# Fitting a helical minibinder to the sheet of a deaminase

A β-sheet surface that mixes hydrophobic and charged side chains poses a chemical problem: a binder must cover the nonpolar patches without paying too much to strip water from their polar neighbours. The target here, a CMP/dCMP-type deaminase domain-containing protein from the Terrabacteria group, presented such a surface to two helices of a 93-residue minibinder. Every structure and binding effect below was predicted by computer, not measured.

Target sequence: MCGTVGAAIETATGDVFVGVCVDTASSLGFCAEHSAAAAMLTAGQSEIVRMVAVDRHGAVLAPCGRCREFIIQLDEANVDTLVMTDLDSSIALRELLPFR

Starting binder: GSSSEDDEKFVSFVPGVIKLLREAGSDLSAAEIAKLALRHAAAFRRFLREQGGDISEEAIRELAERLARELEEEGVEIEAEELYEIIEEALSS

This is the structural model for those sequences.
């Protein structure tokens, strides 16, 4: 199933990129955050200041650990990316890396 | 400092917009909700930087009307008054 989660990222220039999750039977899928970051990279940007992921009901979803590491690898400044973890909480991405 | 104050306003503003989008745009996908919420949060952030500290009711209404107009262009009908209330709440946080 694809598109049940959507993610958006805001770059340092103020541009917003979006993506949807891709879920395939053979574990070939990837998270919505990966999709949004791919769109950003295609446009030539890598520094992310804010990001959010939501499901189709509007619930905010924290990024998984794979997405956290992926985003930071794109730009050293992304340790400071502000990530919403639920409807009333956000933290810097560096704080979501418990396995470093 | 001032970045943590902006973070608090972001946390207050985004959920309000998401709720309004869900209520107004029954056809919106998860990606569209995320996009619109974050684009409007970015516009709100730019507004905060432009205002310099004293924010008049007139400035808030102008932002709310601009955001409502932009949402209408995306096919989302949200009243400027509802956006005004969310902006005002975020400014109070």
């Amino acid at each position: 199933m694809c598109g049940t989660v959507g993610a958006a990222i805001e770059t340092a220039t103020g541009d917003v990129f979006v993506g949807v999750c891709v879920d395939t039977a053979s574990s070939l899928g990837f998270c919505a955050e990966h999709s949004a970051a791919a769109a950003m990279l295609t446009a030539g940007q890598s520094e992310i200041v804010r990001m959010v992921a939501v499901d189709r009901h509007g619930a905010v979803l924290a990024p998984c650990g794979r997405c956290r590491e992926f985003i930071i690898q794109l730009d050293e400044a992304n340790v400071d990316t502000l990530v919403m973890t639920d409807l009333d909480s956000s933290i810097a991405l560096r704080e979501l890396l418990p396995f470093r | 400092g001032s970045s943590s104050e902006d973070d608090e306003k972001f946390v207050s503003f985004v959920p309000g917009v998401i709720k309004l989008l869900r209520e107004a745009g029954s056809d919106l996908s998860a990606a569209e909700i995320a996009k619109l919420a974050l684009r409007h949060a970015a516009a709100f952030r730019r507004f905060l930087r432009e205002q310099g500290g004293d924010i008049s009711e007139e400035a808030i209404r102008e932002l709310a009307e601009r955001l409502a107009r932009e949402l209408e262009e995306e096919g989302v009908e949200i009243e400027a008054e509802e956006l005004y209330e969310i902006i005002e709440e975020a400014l109070s946080s």

The binder's first helix lay near target Leu82, Met84 and Leu87, while its second crossed the strands bearing target Ala7, Glu10, Val16 and Arg50. Each step mutated the best design so far, and only predicted improvements were carried forward.

## Step 1: Ala30 to Pro

Binder Ala30, in the second helix, touched target Val5, Val54 and Asp55. The binder with proline there was a stronger predicted hit than the starting design, and Pro30 was kept. It exchanged target Val54 for Arg56, and its rigid ring may have fitted better against that loop.

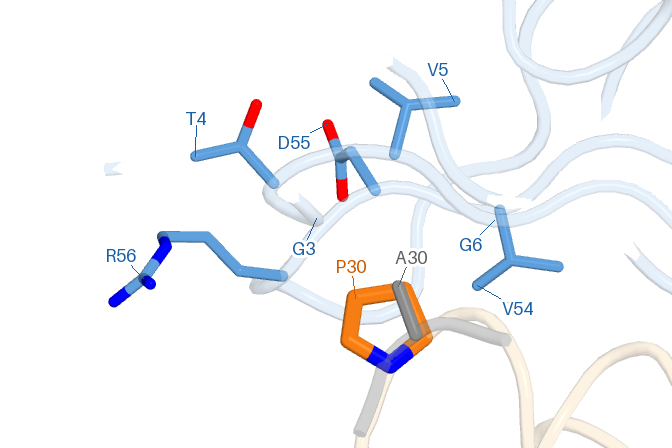
Ala30 to Pro near target Val5, Asp55 and Arg56, with the old side chain gray, the new one orange and target residues blue. Throughout, dashed lines are the polar contacts of just the one model drawn; the description keeps to bonds found in a majority of the models.

## Step 2: Ala42 to His

Binder Ala42 rested against target Glu10. On this prediction, histidine would make binding weaker. His42 formed a hydrogen bond to that glutamate, but perhaps this did not repay the cost of removing water from both polar groups.

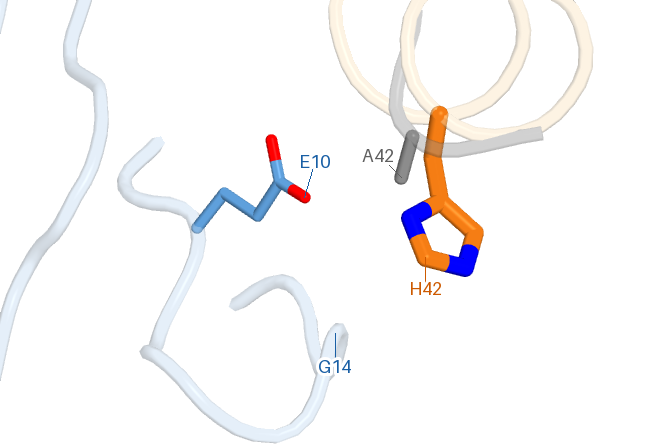
Ala42 to His beside target Glu10 and Gly14.

## Step 3: Arg22 to Lys

Binder Arg22, in the first helix, touched target Gly58 and hydrogen-bonded to the backbone of target Arg56. Lysine, when placed in the best design so far, left predicted binding about where it was. Lys22 met target His57 and Gly58 without that bond, suggesting it was dispensable.

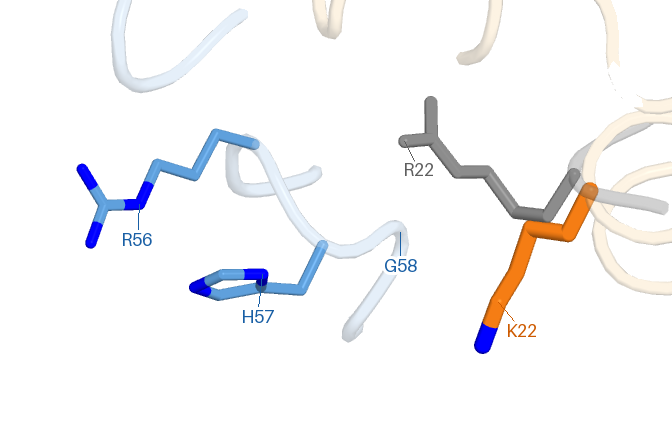
Arg22 to Lys beside target Arg56, His57 and Gly58.

## Step 4: Ile18 to Arg

Binder Ile18 grazed target Val52, Val54, Gly58 and Val60. When arginine was introduced, the modelled complex was weaker. Arg18 formed a salt bridge with target Asp86 and touched Leu87, but the binder shifted, and its Asp7 and Phe10 left target Leu82. The new ion pair apparently came at the expense of the first helix's fit.

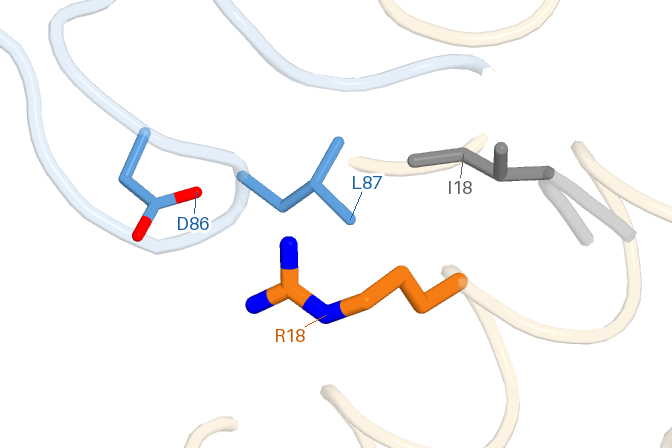
Ile18 to Arg near target Asp86 and Leu87, with the old binder laid onto the new pose.

## Step 5: Pro30 to Ile, Leu38 to Tyr, Ala42 to Pro

Binder Pro30 touched target Val5, Asp55 and Arg56; binder Leu38 covered target Ala8, Ile9, Val16 and Val52; and binder Ala42 met target Glu10. The binder with all three mutations was a far weaker predicted hit and could not be placed reliably. Proline may have distorted the helix, or tyrosine crowded the sheet, but no cause was isolated.

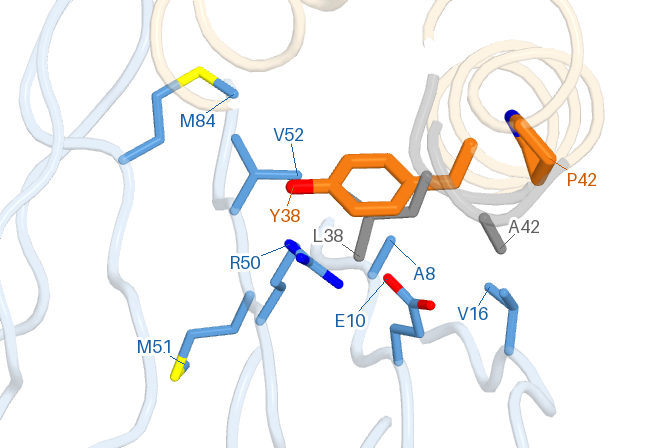
Leu38 to Tyr and Ala42 to Pro, with target Ala8, Glu10, Val16 and Val52.

## Step 6: Phe10 to Leu, Ala31 to Arg

Binder Phe10 lay against target Arg50 and Leu82, while binder Ala31 skimmed target Gly6 and Val18 through Val20. On this prediction, the pair would make binding far weaker. No dependable arrangement emerged, so the lost aromatic ring and the charge added beside valines were both only possible causes.

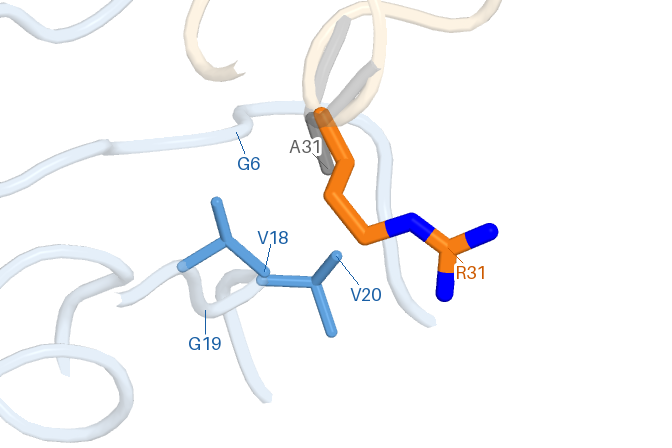
Ala31 to Arg, with target Gly6, Val18 and Val20.

## Step 7: Ala31 to Leu, Lys35 to Tyr

Binder Ala31 hardly reached the target's Val18 strand, while binder Lys35 leaned on that valine. Leucine and tyrosine, when placed in the best design so far, left computed binding essentially unchanged. Leu31 covered target Val18 through Val20, and Tyr35 added target Val16, so more contact did not guarantee a gain.

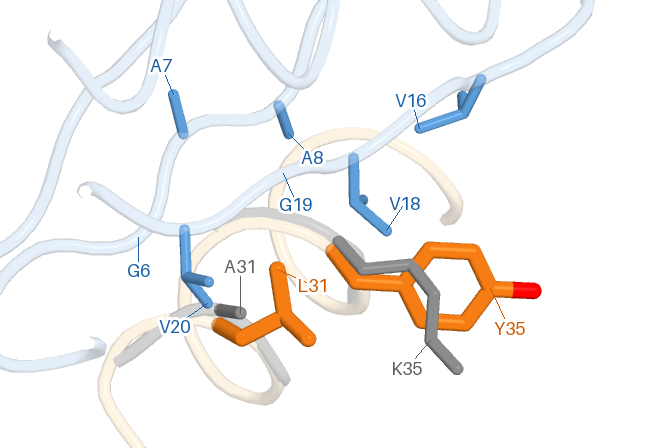
Ala31 to Leu and Lys35 to Tyr near target Val16, Val18 and Val20.

## Step 8: Val11 to Thr, Leu38 to Met

Binder Val11 touched target Ser90, and binder Leu38 sat over target Ala8, Ile9, Val16 and Val52. When both mutations were introduced, the predicted complex was far tighter, and both were kept.

Thr11 hydrogen-bonded to target Ser90 and reached target Met84 and Ser89. Met38 retained leucine's partners and added target Glu10, Arg50 and Met51. Threonine offers a hydroxyl on a valine-sized frame, while unbranched methionine can bend along an uneven sheet. Either or both could have supplied the gain.

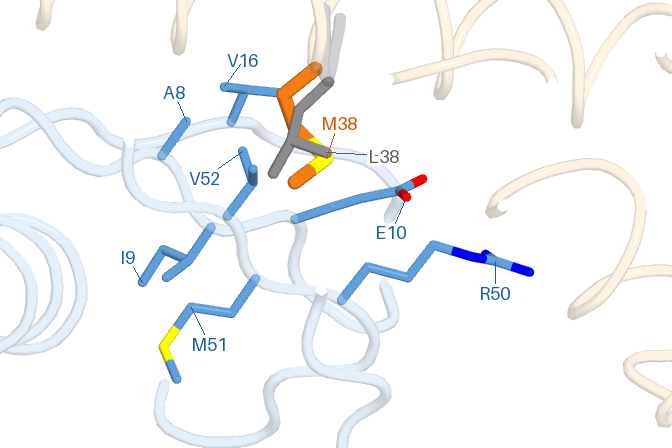
Leu38 to Met among target Ala8, Glu10, Val16, Arg50 and Met51.

## Step 9: Asp7 to Ser, Lys35 to Met, Arg39 to Lys

Binder Asp7 now formed a salt bridge with target Arg50 and touched Leu82, while binder Lys35 and Arg39 met target Val18 and Val16, respectively. The triple mutant was predicted to be a comparable hit to the best design so far. The new residues kept the nonpolar partners without the salt bridge, which may have contributed little.

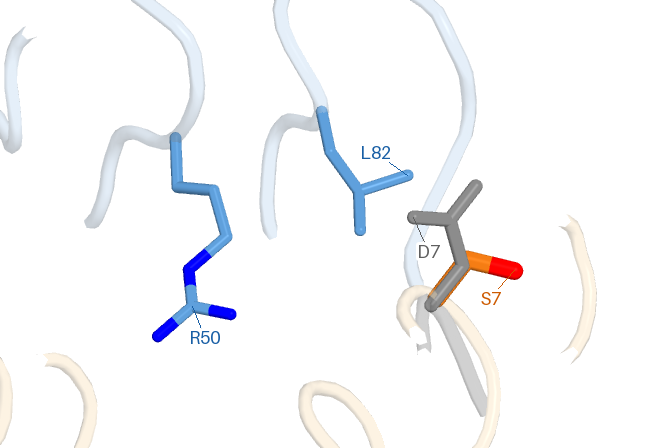
Asp7 to Ser beside target Arg50 and Leu82.

## Step 10: Ala42 to Ile

Binder Ala42 still adjoined target Glu10. On this prediction, isoleucine would make binding no different, so alanine stayed. Ile42 touched the same glutamate, suggesting that histidine's problem had been polarity or shape more than size.

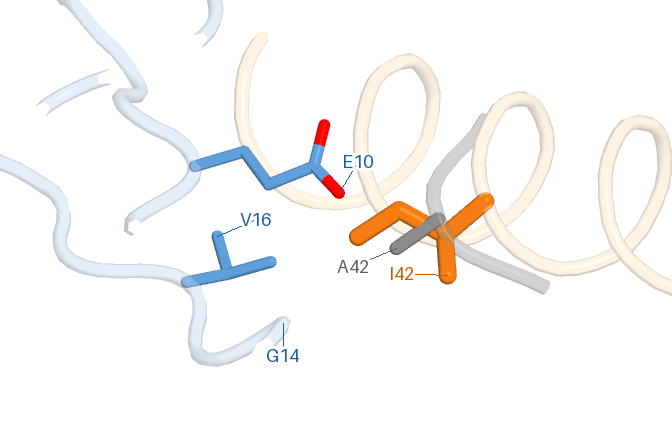
Ala42 to Ile near target Glu10, Gly14 and Val16.

## Step 11: Phe10 to Met, Arg22 to Ser, Pro30 to Gln

Binder Phe10 contacted target Arg50, Leu82 and Met84; binder Arg22 met target Gly58; and binder Pro30 nestled among target Thr4, Val5, Asp55 and Arg56. Together, the mutations shifted predicted binding sharply for the worse. The binder's placement became uncertain, possibly because both helices lost a well-fitted ring at once.

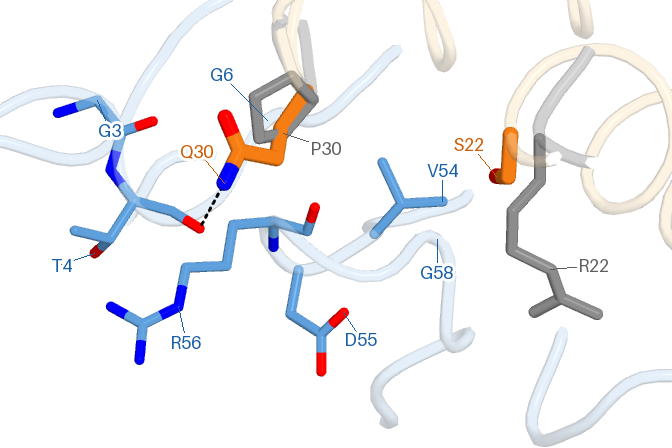
Pro30 to Gln and Arg22 to Ser, with target Thr4, Asp55, Arg56 and Gly58.

## Step 12: Arg22 to Ala, Ala42 to Leu

Binder Arg22 touched target Gly58, and binder Ala42 touched target Glu10. When these mutations were introduced, the modelled complex was about as tight as before. Ala22 only brushed the loop, while Leu42 met target Gly14. Both positions seemed tolerant, although opposing effects could have cancelled.

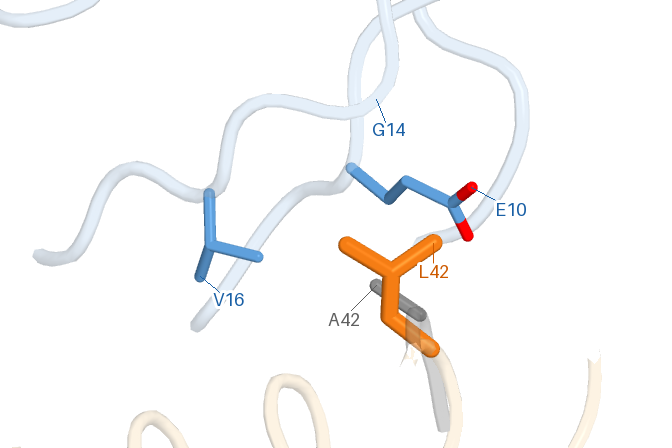
Ala42 to Leu near target Glu10, Gly14 and Val16.

## Step 13: Arg22 to Lys, Ile33 to Phe

Binder Arg22 bordered target Gly58, and binder Ile33 pressed against target Val54. The binder with both mutations was a far weaker predicted hit. Lys22 hydrogen-bonded to the backbone of target His57, while Phe33 scarcely reached target Val54. Since lysine alone had been neutral earlier, a poorly fitting phenyl ring was the likelier cause.

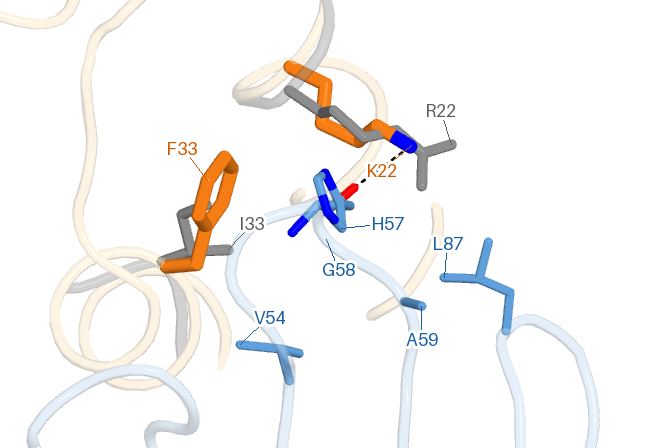
Arg22 to Lys and Ile33 to Phe near target Val54, His57 and Gly58.

## Step 14: Pro15 to Gly, Lys35 to Glu

Binder Pro15 contacted target Met84 and Leu87, and binder Lys35 lay on target Val18. On this prediction, the pair would make binding stronger, and both were kept.

Gly15 made little contact, but binder Thr11 gained target Asp88 and binder Val14 regained target Met84. Glu35 still touched target Val18. Removing proline may have let the first helix settle, though the charge reversal could also have contributed.

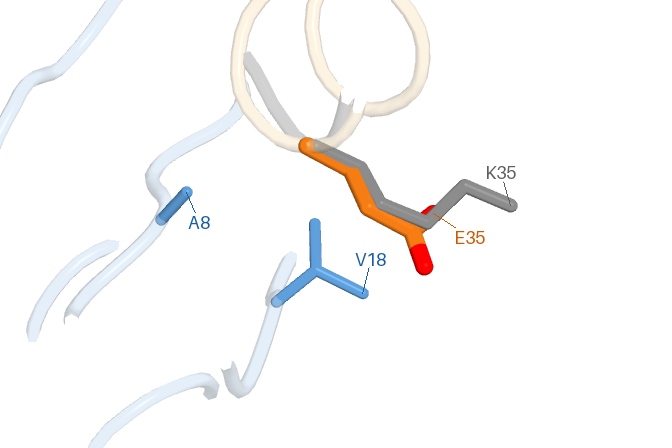
Lys35 to Glu beside target Ala8 and Val18.

## Step 15: Met38 to Lys, Arg45 to Val

Binder Met38 spanned the target strands bearing Ala8, Val16 and Met51, while binder Arg45 formed a salt bridge with target Glu10, close to the like charge of target Arg50. The mutations, when placed in the best design so far, shifted computed binding very unfavorably. Lys38 lost target Ile9, Glu10 and Val16, and Val45 found no lasting partner. Burying lysine's charge was a plausible cost, but could not be separated from the loss at position 45.

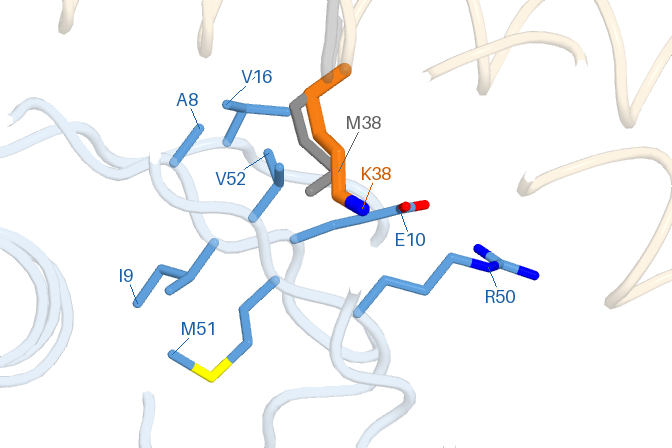
Met38 to Lys among target Ala8, Glu10, Arg50 and Val52.

## Step 16: Phe10 to Tyr, Ala42 to Ile, Arg45 to Leu

Binder Phe10 covered target Arg50, Leu82 and Met84; binder Ala42 now just grazed target Glu10 and Gly14; and binder Arg45 paired with target Glu10 near Arg50. When all three mutations were introduced, the predicted complex was tighter, and all were kept.

Tyr10 retained the same partners, Ile42 met target Glu10, and Leu45 lay against target Arg50. Leucine may have relieved repulsion between the arginines, outweighing the lost salt bridge, but the credit belonged to the set.

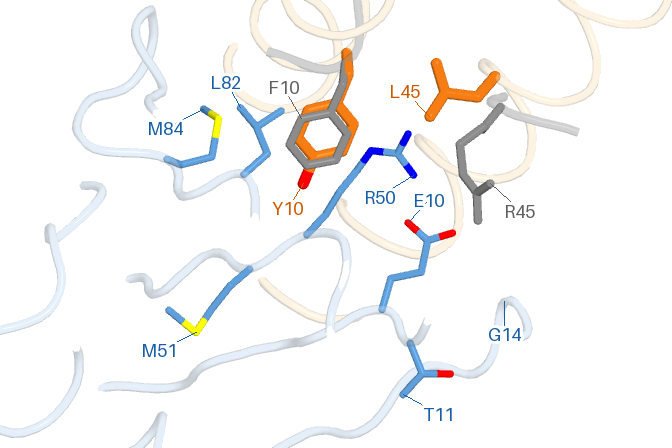
Phe10 to Tyr and Arg45 to Leu near target Glu10, Arg50, Leu82 and Met84.

## Step 17: Tyr10 to Met, Arg22 to Lys

Binder Tyr10 touched target Arg50, Leu82 and Met84, and binder Arg22 touched target His57 and Gly58. The double mutant was a weaker predicted hit than the best design so far. Lys22 preserved the loop contacts, whereas Met10 held only target Arg50, suggesting that a broad ring covered this patch better.

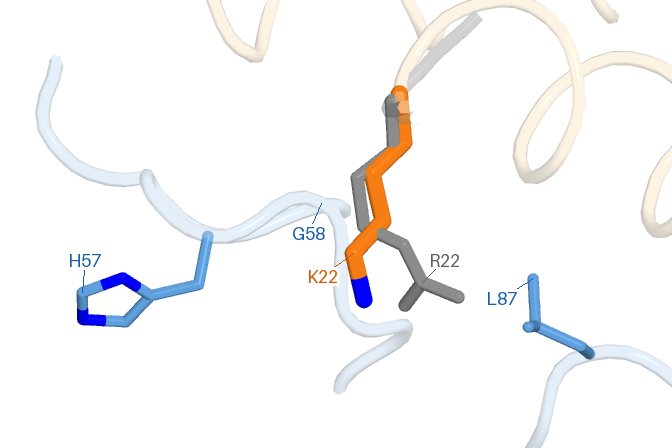
Arg22 to Lys near target His57, Gly58 and Leu87.

## Step 18: Arg22 to Lys

Binder Arg22, against target His57 and Gly58, was next mutated alone. On this prediction, lysine would make binding no different, so arginine stayed. Lys22 added a hydrogen bond to the backbone of target His57 without evident benefit. This pointed to Met10 as the source of the preceding loss.

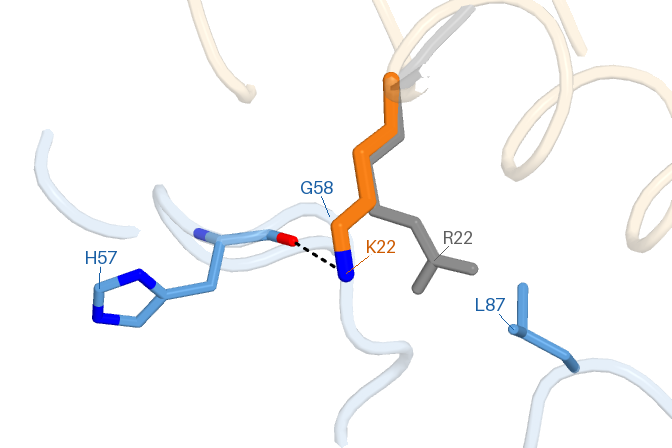
Arg22 to Lys beside target His57, Gly58 and Leu87.

## Step 19: Arg22 to Thr, Glu35 to Phe, Arg39 to Val

Binder Arg22 met target His57 and Gly58, while binder Glu35 and Arg39 rested on target Val18 and Val16, respectively. The three mutations, when placed in the best design so far, greatly worsened predicted binding. No trustworthy contacts remained to explain why, though β-branched threonine and valine may have destabilized the helices.

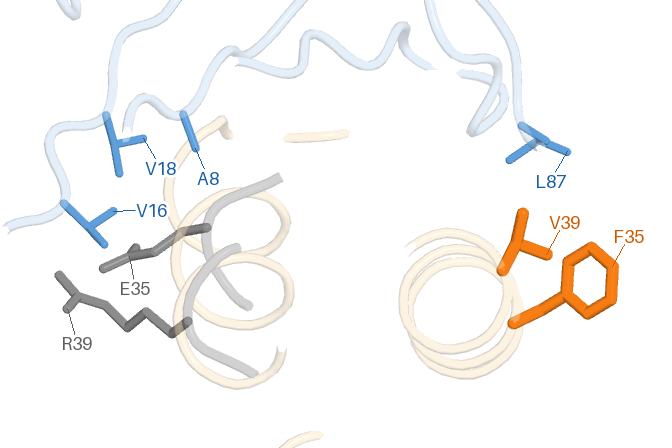
Glu35 to Phe and Arg39 to Val near target Val16 and Val18, with the variant laid onto the earlier design's pose.

## The resulting design

The best design overall came from step 16 and carried Phe10 to Tyr, Val11 to Thr, Pro15 to Gly, Ala30 to Pro, Lys35 to Glu, Leu38 to Met, Ala42 to Ile and Arg45 to Leu. It was predicted to bind far better than the start, with a confidently modelled interface.

Final binder: GSSSEDDEKYTSFVGGVIKLLREAGSDLSPAEIAELAMRHAIAFLRFLREQGGDISEEAIRELAERLARELEEEGVEIEAEELYEIIEEALSS

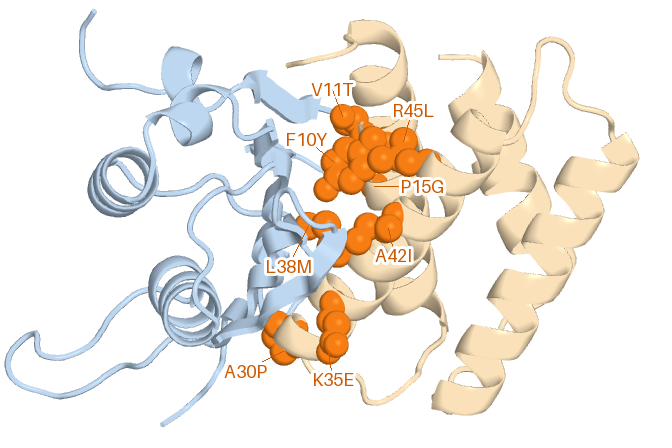
The final complex, with the target pale blue, the binder pale orange and side chains that differ from the start as orange spheres.

## What this target wants from a binder

On the binder's first helix, the predictions favored an aromatic ring at position 10 over target Arg50, Leu82 and Met84, and isoleucine over arginine at 18. On the second, they favored proline at 30 against the target's loops and aliphatic isoleucine at 33 against target Val54.

Other preferences emerged only in combination. The largest predicted gain paired a small hydroxyl side chain at 11, facing target Ser90, with flexible, nonpolar methionine at 38 across the sheet. Glycine at 15 was favored with glutamate at 35, and tyrosine at 10 with aliphatic residues at 42 and 45.

Binder position 22 tolerated lysine and, in combination, alanine. The predictions disfavored arginine at 18, histidine at 42, methionine at 10 and probably phenylalanine at 33, along with combinations that put a charge at 38 or replaced Pro30. They did not reliably reward an added hydrogen bond or salt bridge, and appeared to favor keeping both helices closely fitted to the sheet.